# Nanobody design against a DinB-like protein

The target is a DinB-like domain-containing protein from Alicyclobacillus.

Target sequence: MDSFAFVESTHRETLAVIDSATDEEFNASPGAGRWSVAQVLEHIWKTDMSIIPVFRRAAKDRRPYTGTPKGVERAADRSVKLEAPEFIRPSDEPRSRDALRQALEDARRTLIESARALGGPEELARLAAPVPHPVLGELSLREWLEFVGYHERRHVAQAREALEAVRRA

Starting nanobody, numbered sequentially along the chain: QVQLVESGGGLVQAGGSLRLSCAASGSISRIYEMGWYRQAPGKQRELVAAINFVGNPYYADSVKGRFTLSRDNAKNTVYLQMNSLKPEDTAVYYCNVDATVDYWGQGTQVTVSS

Here is the predicted structure of the unmutated complex.
Amino acid sequence: MDSFAFVESTHRETLAVIDSATDEEFNASPGAGRWSVAQVLEHIWKTDMSIIPVFRRAAKDRRPYTGTPKGVERAADRSVKLEAPEFIRPSDEPRSRDALRQALEDARRTLIESARALGGPEELARLAAPVPHPVLGELSLREWLEFVGYHERRHVAQAREALEAVRRA
Amino acid sequence: QVQLVESGGGLVQAGGSLRLSCAASGSISRIYEMGWYRQAPGKQRELVAAINFVGNPYYADSVKGRFTLSRDNAKNTVYLQMNSLKPEDTAVYYCNVDATVDYWGQGTQVTVSS
Repeated sequence: MDSFAFVESTHRETLAVIDSATDEEFNASPGAGRWSVAQVLEHIWKTDMSIIPVFRRAAKDRRPYTGTPKGVERAADRSVKLEAPEFIRPSDEPRSRDALRQALEDARRTLIESARALGGPEELARLAAPVPHPVLGELSLREWLEFVGYHERRHVAQAREALEAVRRA
Repeated sequence: QVQLVESGGGLVQAGGSLRLSCAASGSISRIYEMGWYRQAPGKQRELVAAINFVGNPYYADSVKGRFTLSRDNAKNTVYLQMNSLKPEDTAVYYCNVDATVDYWGQGTQVTVSS
């Protein structure tokens, strides 16, 4: 599966979680210290919004990638403890399900369009990201795109667990 | 029509400080990032500092710890506080607003004398 098809597929998994939840379930707390479904999805949205500039900066100054693959698939591994930076933590306010769904769709469309403007997966693999990933270090643009999918898959699993917890309560 | 108004450049001695500002006027849709690039004579333009939609700043290694970027979302304005200036910081500094369309300022000269 190419990198674009991958992130489109993980995006559909996110939307399926949204579409399966009621407005009440969407914002309900699954327990102390845990994010609601809405909060997990807000985090995905903020992450997409924060990554769009990686591709748009690269369009302004193309640089060859000279590094080695960093194993971005680890972002999906929930046995590895990762803390969200302050900037991409969700708010505590309830969210409109339909508004957040639209925001997620808009952000993913923009992210994919910004990446496609630079080329296909092979072209992206030859281009360096203009900034290091805070955990993984220097990545190619293809690795940044694939990170979006693996990170989203991690949080889709989290959102499904939150929804199950709310339904059992 | 969007216009970027830059201010705060000038001549300063090494070790001194300057504060750049950039205000975006007009109707701008979604802004993904705002920041500053610089270009010294004979060199390629480089990213100095930027702040994205969620408020996460980026700084080039050459300016980390000396420059601070801040943003006033209500006024679509970004500020660059430049401390401990070095002659190597001499350049034309350009404001950039990355939105649906990519906007650039006209540039403001910063000159650091030794």

All structures and outcomes here are computed predictions, and none has been confirmed by experiment.

1. Y58D replaces the binder's CDR2 tyrosine that rests against target Val131. The change is predicted to be neutral, so the starting design remains the incumbent, the best so far. Asp58 still touches Val131 and forms a salt bridge with target Arg57, perhaps just offsetting the lost ring.

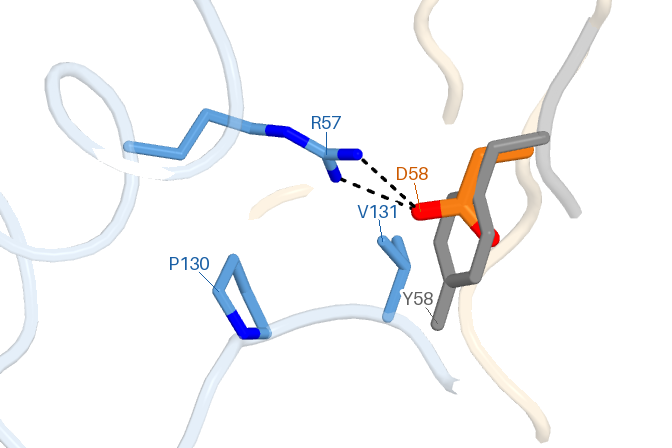
Y58D near target Arg57, Pro130 and Val131, with the old side chain gray, the new one orange and target residues blue. In every panel, a dashed line is a polar contact in that particular model; the text follows the consensus of the predictions, so the two can differ.

2. N96E alters a CDR3 asparagine that hydrogen-bonds to target Lys60. Predicted binding is weaker. Glu96 makes a salt bridge with that lysine, so the contacts do not explain the decline.

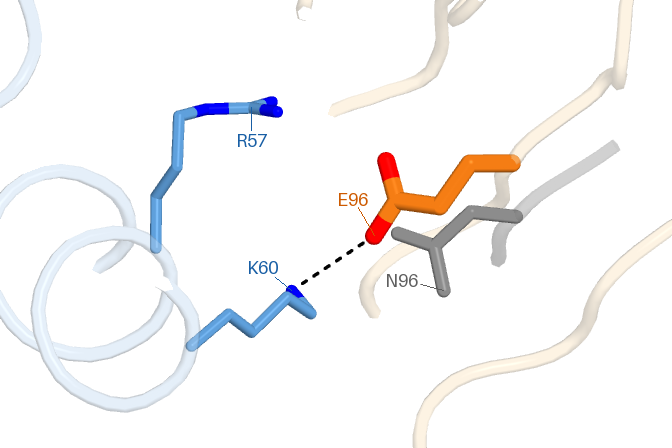
N96E beside target Arg57 and Lys60.

3. G55Y adds a side chain at a CDR2 position with no consistent target contact. It is predicted to be strongly deleterious. Although Tyr55 reaches target Ser50, Phe87 and Ile88, the loop may need glycine's small size or backbone freedom.

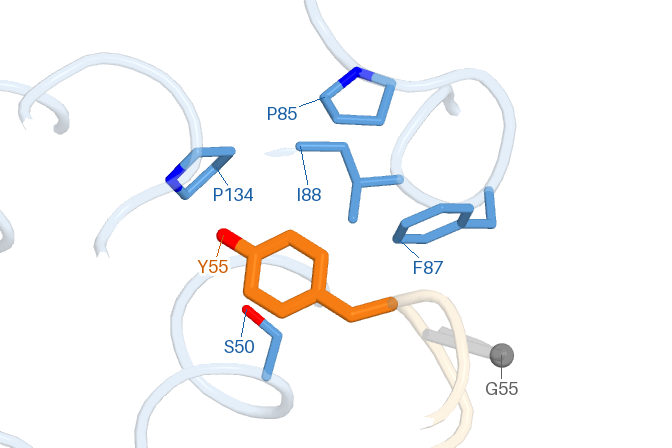
G55Y near target Ser50, Phe87 and Ile88, with the old binder overlaid on the new pose.

4. Y32G removes a CDR1 ring that contacts target Met49, Ile52, Arg56 and Thr110 and hydrogen-bonds to the threonine. Predicted binding is far weaker. The variant cannot be placed reliably on the target, suggesting that this tyrosine is an anchor.

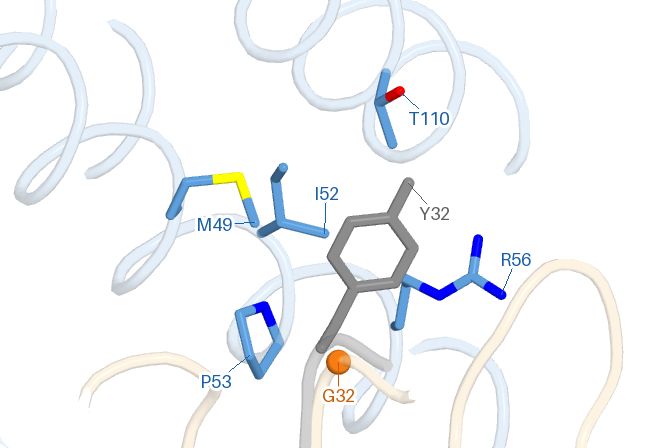
Y32G overlaid on the earlier pose, near target Met49, Ile52, Arg56 and Thr110.

5. E33W replaces the CDR1 glutamate that lies against target Pro53 and pairs with target Arg57. This is predicted to weaken binding greatly. No dependable arrangement emerges; the lost charge is a likely cause, possibly compounded by tryptophan's bulk.

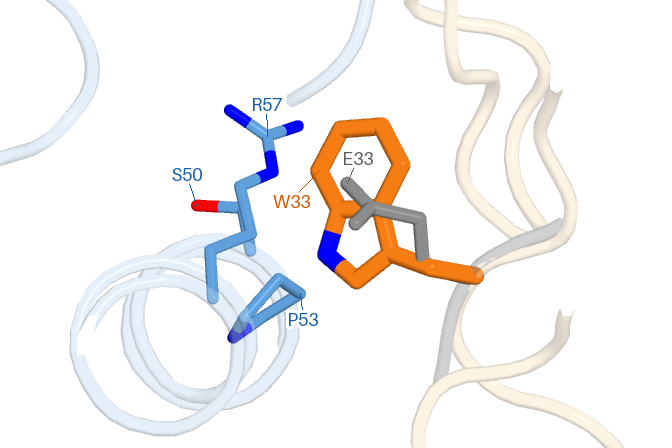
E33W overlaid on the earlier pose, near target Ser50, Pro53 and Arg57.

6. D98I exchanges a CDR3 aspartate that forms salt bridges with target Arg56 and Lys60. Predicted binding is stronger, and this variant becomes the incumbent. Ile98 packs against target Pro53, Arg56 and Arg57, whose hydrocarbon portions probably suit a nonpolar partner. Binder Tyr37 and Asn96 gain hydrogen bonds to target Arg57, and the binder's Thr100 backbone gains one to target Arg56. In exchange, binder Tyr32 leaves target Arg56 and binder Asn96 releases target Lys60.

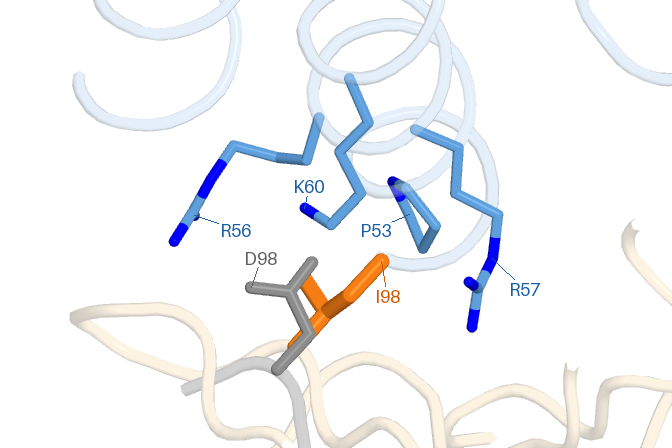
D98I among target Pro53, Arg56, Arg57 and Lys60.

7. V54F enlarges a CDR2 valine touching target Lys46 and Phe87. The replacement is predicted to be beneficial and joins D98I in the incumbent. Phe54 keeps both contacts and extends to target Trp45 and Met49, plausibly covering a hydrophobic patch beyond valine's reach.

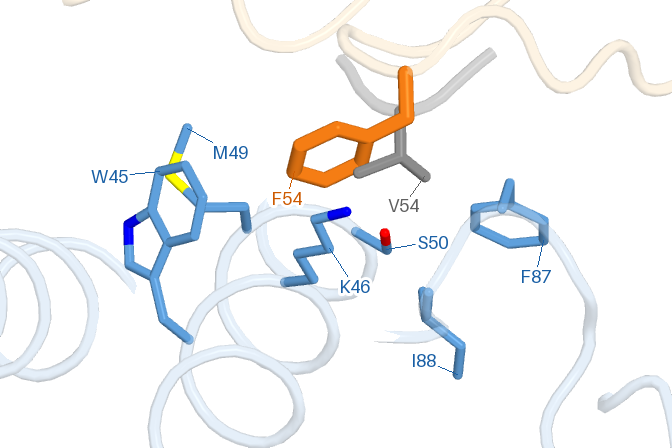
V54F among target Trp45, Lys46, Met49 and Phe87.

8. T100Q changes the CDR3 residue whose backbone hydrogen-bonds to target Arg56. Predicted binding is about the same, so threonine stays. Gln100 only grazes the arginine, suggesting that this bond contributes little.

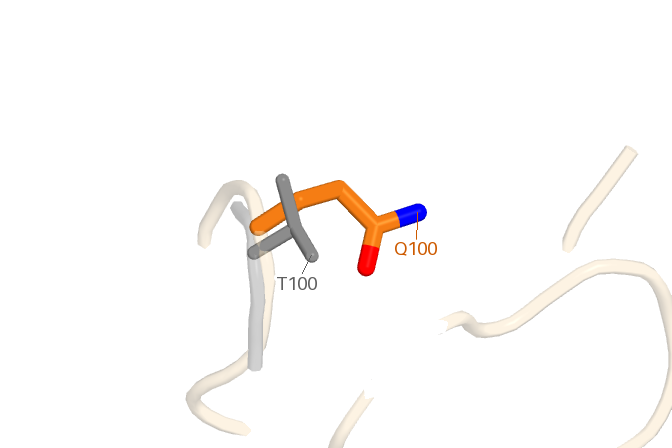
T100Q, with no target residue close enough to draw.

9. Y58D again removes the ring beside target Val131, now in the D98I/V54F background. Here it is predicted to strengthen binding and is carried forward. Asp58 forms a salt bridge with target Arg57, while binder Tyr37, Asn96 and Ile98 lose their contacts with that arginine. Binder Phe53 also gains packing against target Trp45. The contrast with variant 1 suggests that a charge pair's value depends on its surroundings.

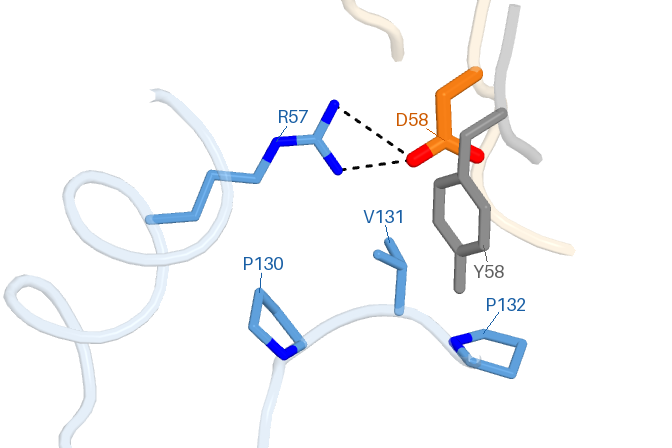
Y58D near target Arg57, Pro130, Val131 and Pro132.

10. F54Y adds a hydroxyl to the binder ring that contacts target Trp45, Lys46, Met49 and Phe87. Predicted binding is weaker. Tyr54 picks up target Ile88 but leaves Trp45 and Met49, perhaps because its polar tip suits that patch poorly. Binder Tyr32 also loses its hydrogen bond to target Thr110, and binder Phe53 its contact with target Trp45.

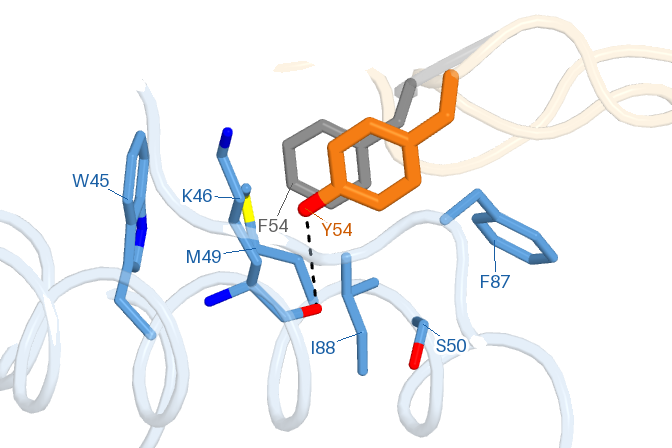
F54Y near target Trp45, Lys46, Met49, Phe87 and Ile88.

11. F54P puts proline in place of the same phenylalanine, which spans target Trp45, Lys46, Met49 and Phe87. This is predicted to be deleterious. Pro54 touches target Ser50, Phe87 and Ile88. Like valine and tyrosine, it misses Trp45 and Met49, supporting the idea that reaching them is phenylalanine's advantage.

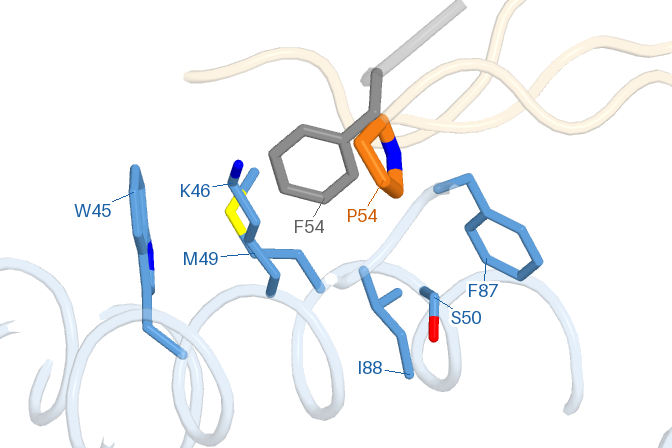
F54P near target Trp45, Met49, Ser50, Phe87 and Ile88.

12. V101Q replaces a CDR3 valine that only brushes target Arg56. The effect is predicted to be neutral, and the incumbent stands. Gln101 is similarly peripheral, which probably explains the tolerance.

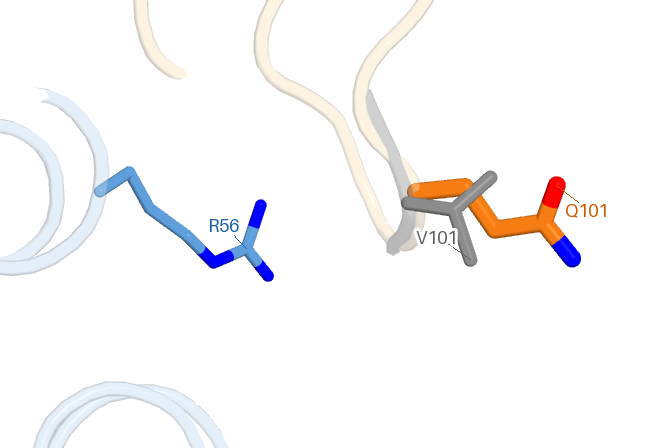
V101Q near target Arg56.

13. D58I swaps the CDR2 aspartate paired with target Arg57 for a nonpolar residue. Predicted binding is essentially unchanged, and aspartate is retained. Ile58 lies against target Arg57 and Val131, and binder Glu33 gains packing on the arginine, so these contacts apparently compensate for the salt bridge.

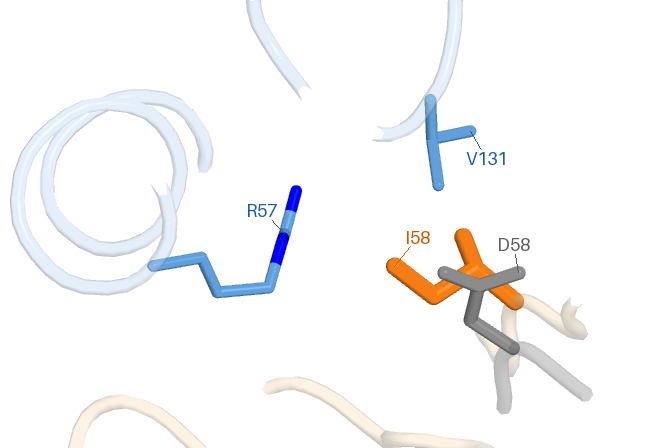
D58I beside target Arg57 and Val131.

14. E33F puts an aromatic ring where the binder's glutamate meets target Pro53 and Arg57. Predicted binding is much weaker. Phe33 touches both but cannot pair with the arginine's charge. Binder Asp58 loses its salt bridge, binder Tyr32 loses its hydrogen bond, and binder Arg45 sits near the like-charged target Lys60, suggesting wider disruption.

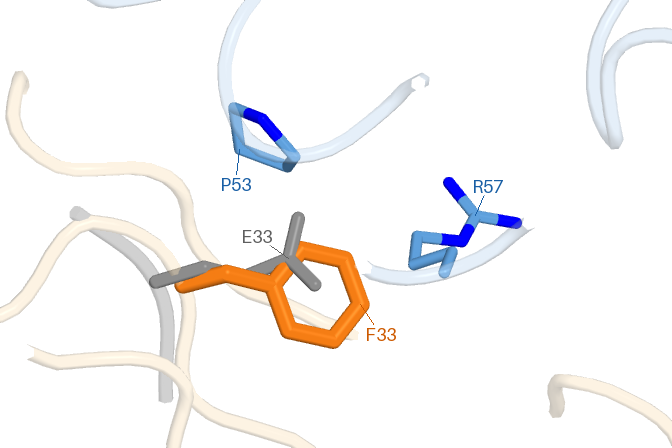
E33F beside target Pro53 and Arg57.

15. E33V gives the same position, against target Pro53 and Arg57, a small nonpolar side chain. It is predicted to weaken binding sharply. Val33 keeps only the proline contact, which binder Ile98 now loses. Because valine is small, missing charge explains the results here better than excess bulk does.

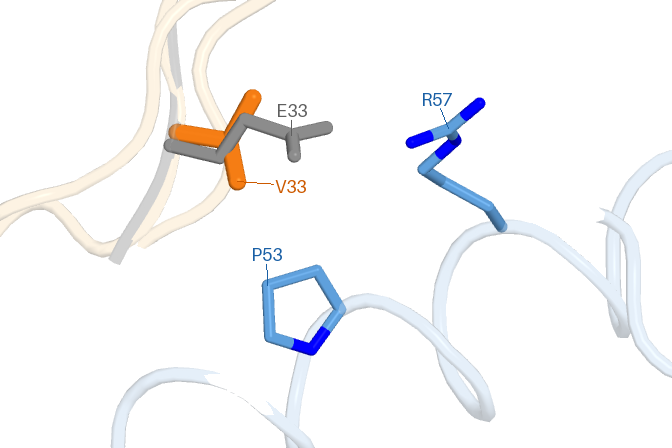
E33V beside target Pro53 and Arg57.

16. E33K reverses the charge of the glutamate that touches target Pro53 and bridges to target Arg57. The replacement is predicted to be severely deleterious. The complex has no trustworthy modelled geometry, consistent with attraction to the arginine giving way to repulsion.

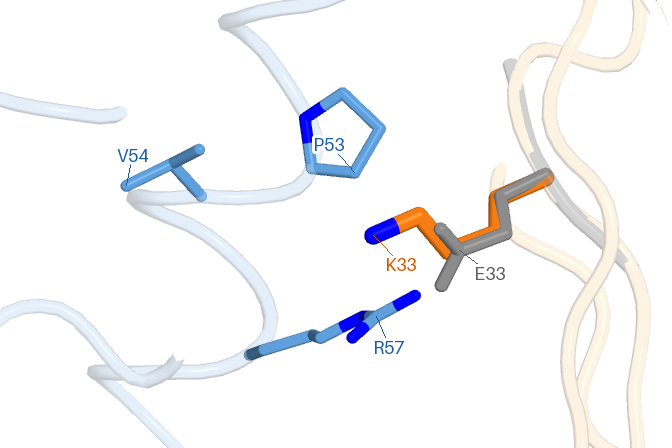
E33K overlaid on the earlier pose, near target Pro53, Val54 and Arg57.

17. R30Y replaces a CDR1 arginine resting on target Met49. Predicted binding hardly changes, so arginine remains. Tyr30 contacts target Trp45 as well as Met49, but this extra packing seems to add little.

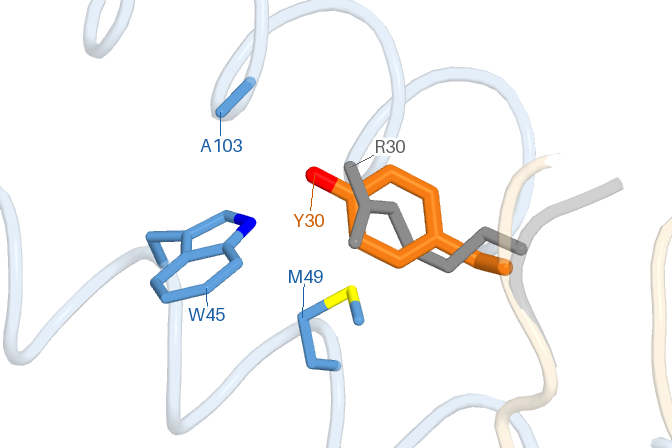
R30Y near target Trp45, Met49 and Ala103.

18. D102Y replaces a CDR3 aspartate that, in the incumbent, forms salt bridges with target Arg56 and Lys60. This is predicted to weaken binding greatly. Tyr102 packs against Arg56 and hydrogen-bonds to its backbone, while binder Tyr37 loses contact with target Lys60. The new contacts apparently cannot replace the charge pairing.

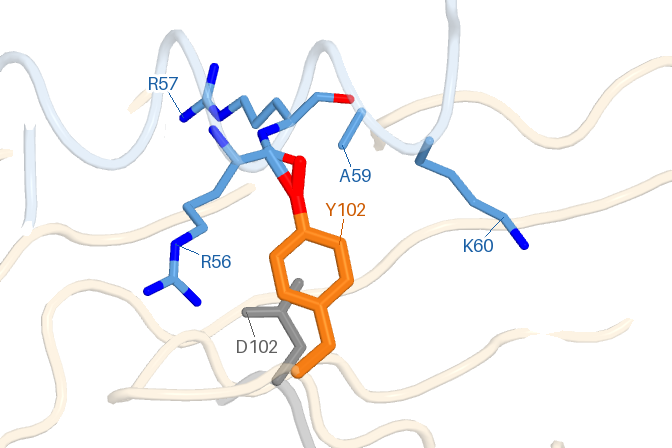
D102Y near target Arg56, Arg57, Ala59 and Lys60.

The best design overall is V54F/Y58D/D98I. Its predicted binding is far stronger than that of the starting nanobody, and its interface is modelled with confidence.

Final sequence: QVQLVESGGGLVQAGGSLRLSCAASGSISRIYEMGWYRQAPGKQRELVAAINFFGNPDYADSVKGRFTLSRDNAKNTVYLQMNSLKPEDTAVYYCNVIATVDYWGQGTQVTVSS

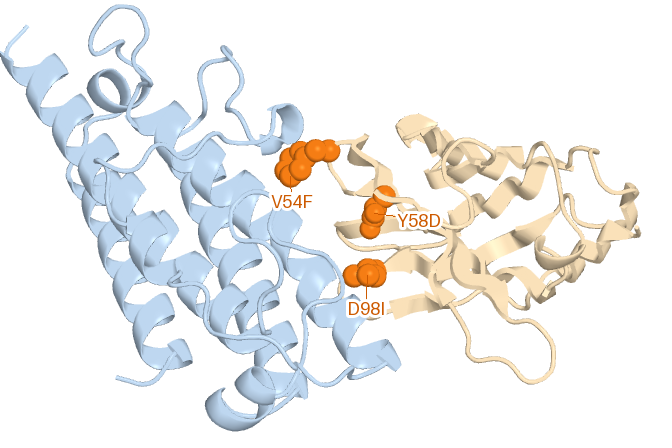
The final complex, with the target pale blue, the binder pale orange and side chains that differ from the start as orange spheres.

Against this target, the predictions favor aromatic packing on a hydrophobic patch, together with well-placed acids at the neighboring basic residues. On the patch, binder Tyr32 covers target Met49, Ile52 and Thr110, while binder Phe54, alongside Phe53, reaches target Trp45 and Met49. On the basic side, binder Glu33 pairs with target Arg57, and binder Asp102 with target Arg56 and Lys60. Binder position 98 favors nonpolar isoleucine over aspartate, against target Pro53 and Arg56. In the final background, binder position 58 accepts aspartate or isoleucine, and positions 30, 100 and 101 appear tolerant, though each sees only one replacement.

The predictions argue most strongly against removing the binder's Tyr32 ring, giving up the acid at 33 or 102, or putting tyrosine in place of Gly55. They also disfavor tyrosine or proline at 54 and glutamate at 96. An added contact or salt bridge does not by itself mean stronger predicted binding, so each must be weighed against what the old residue provides.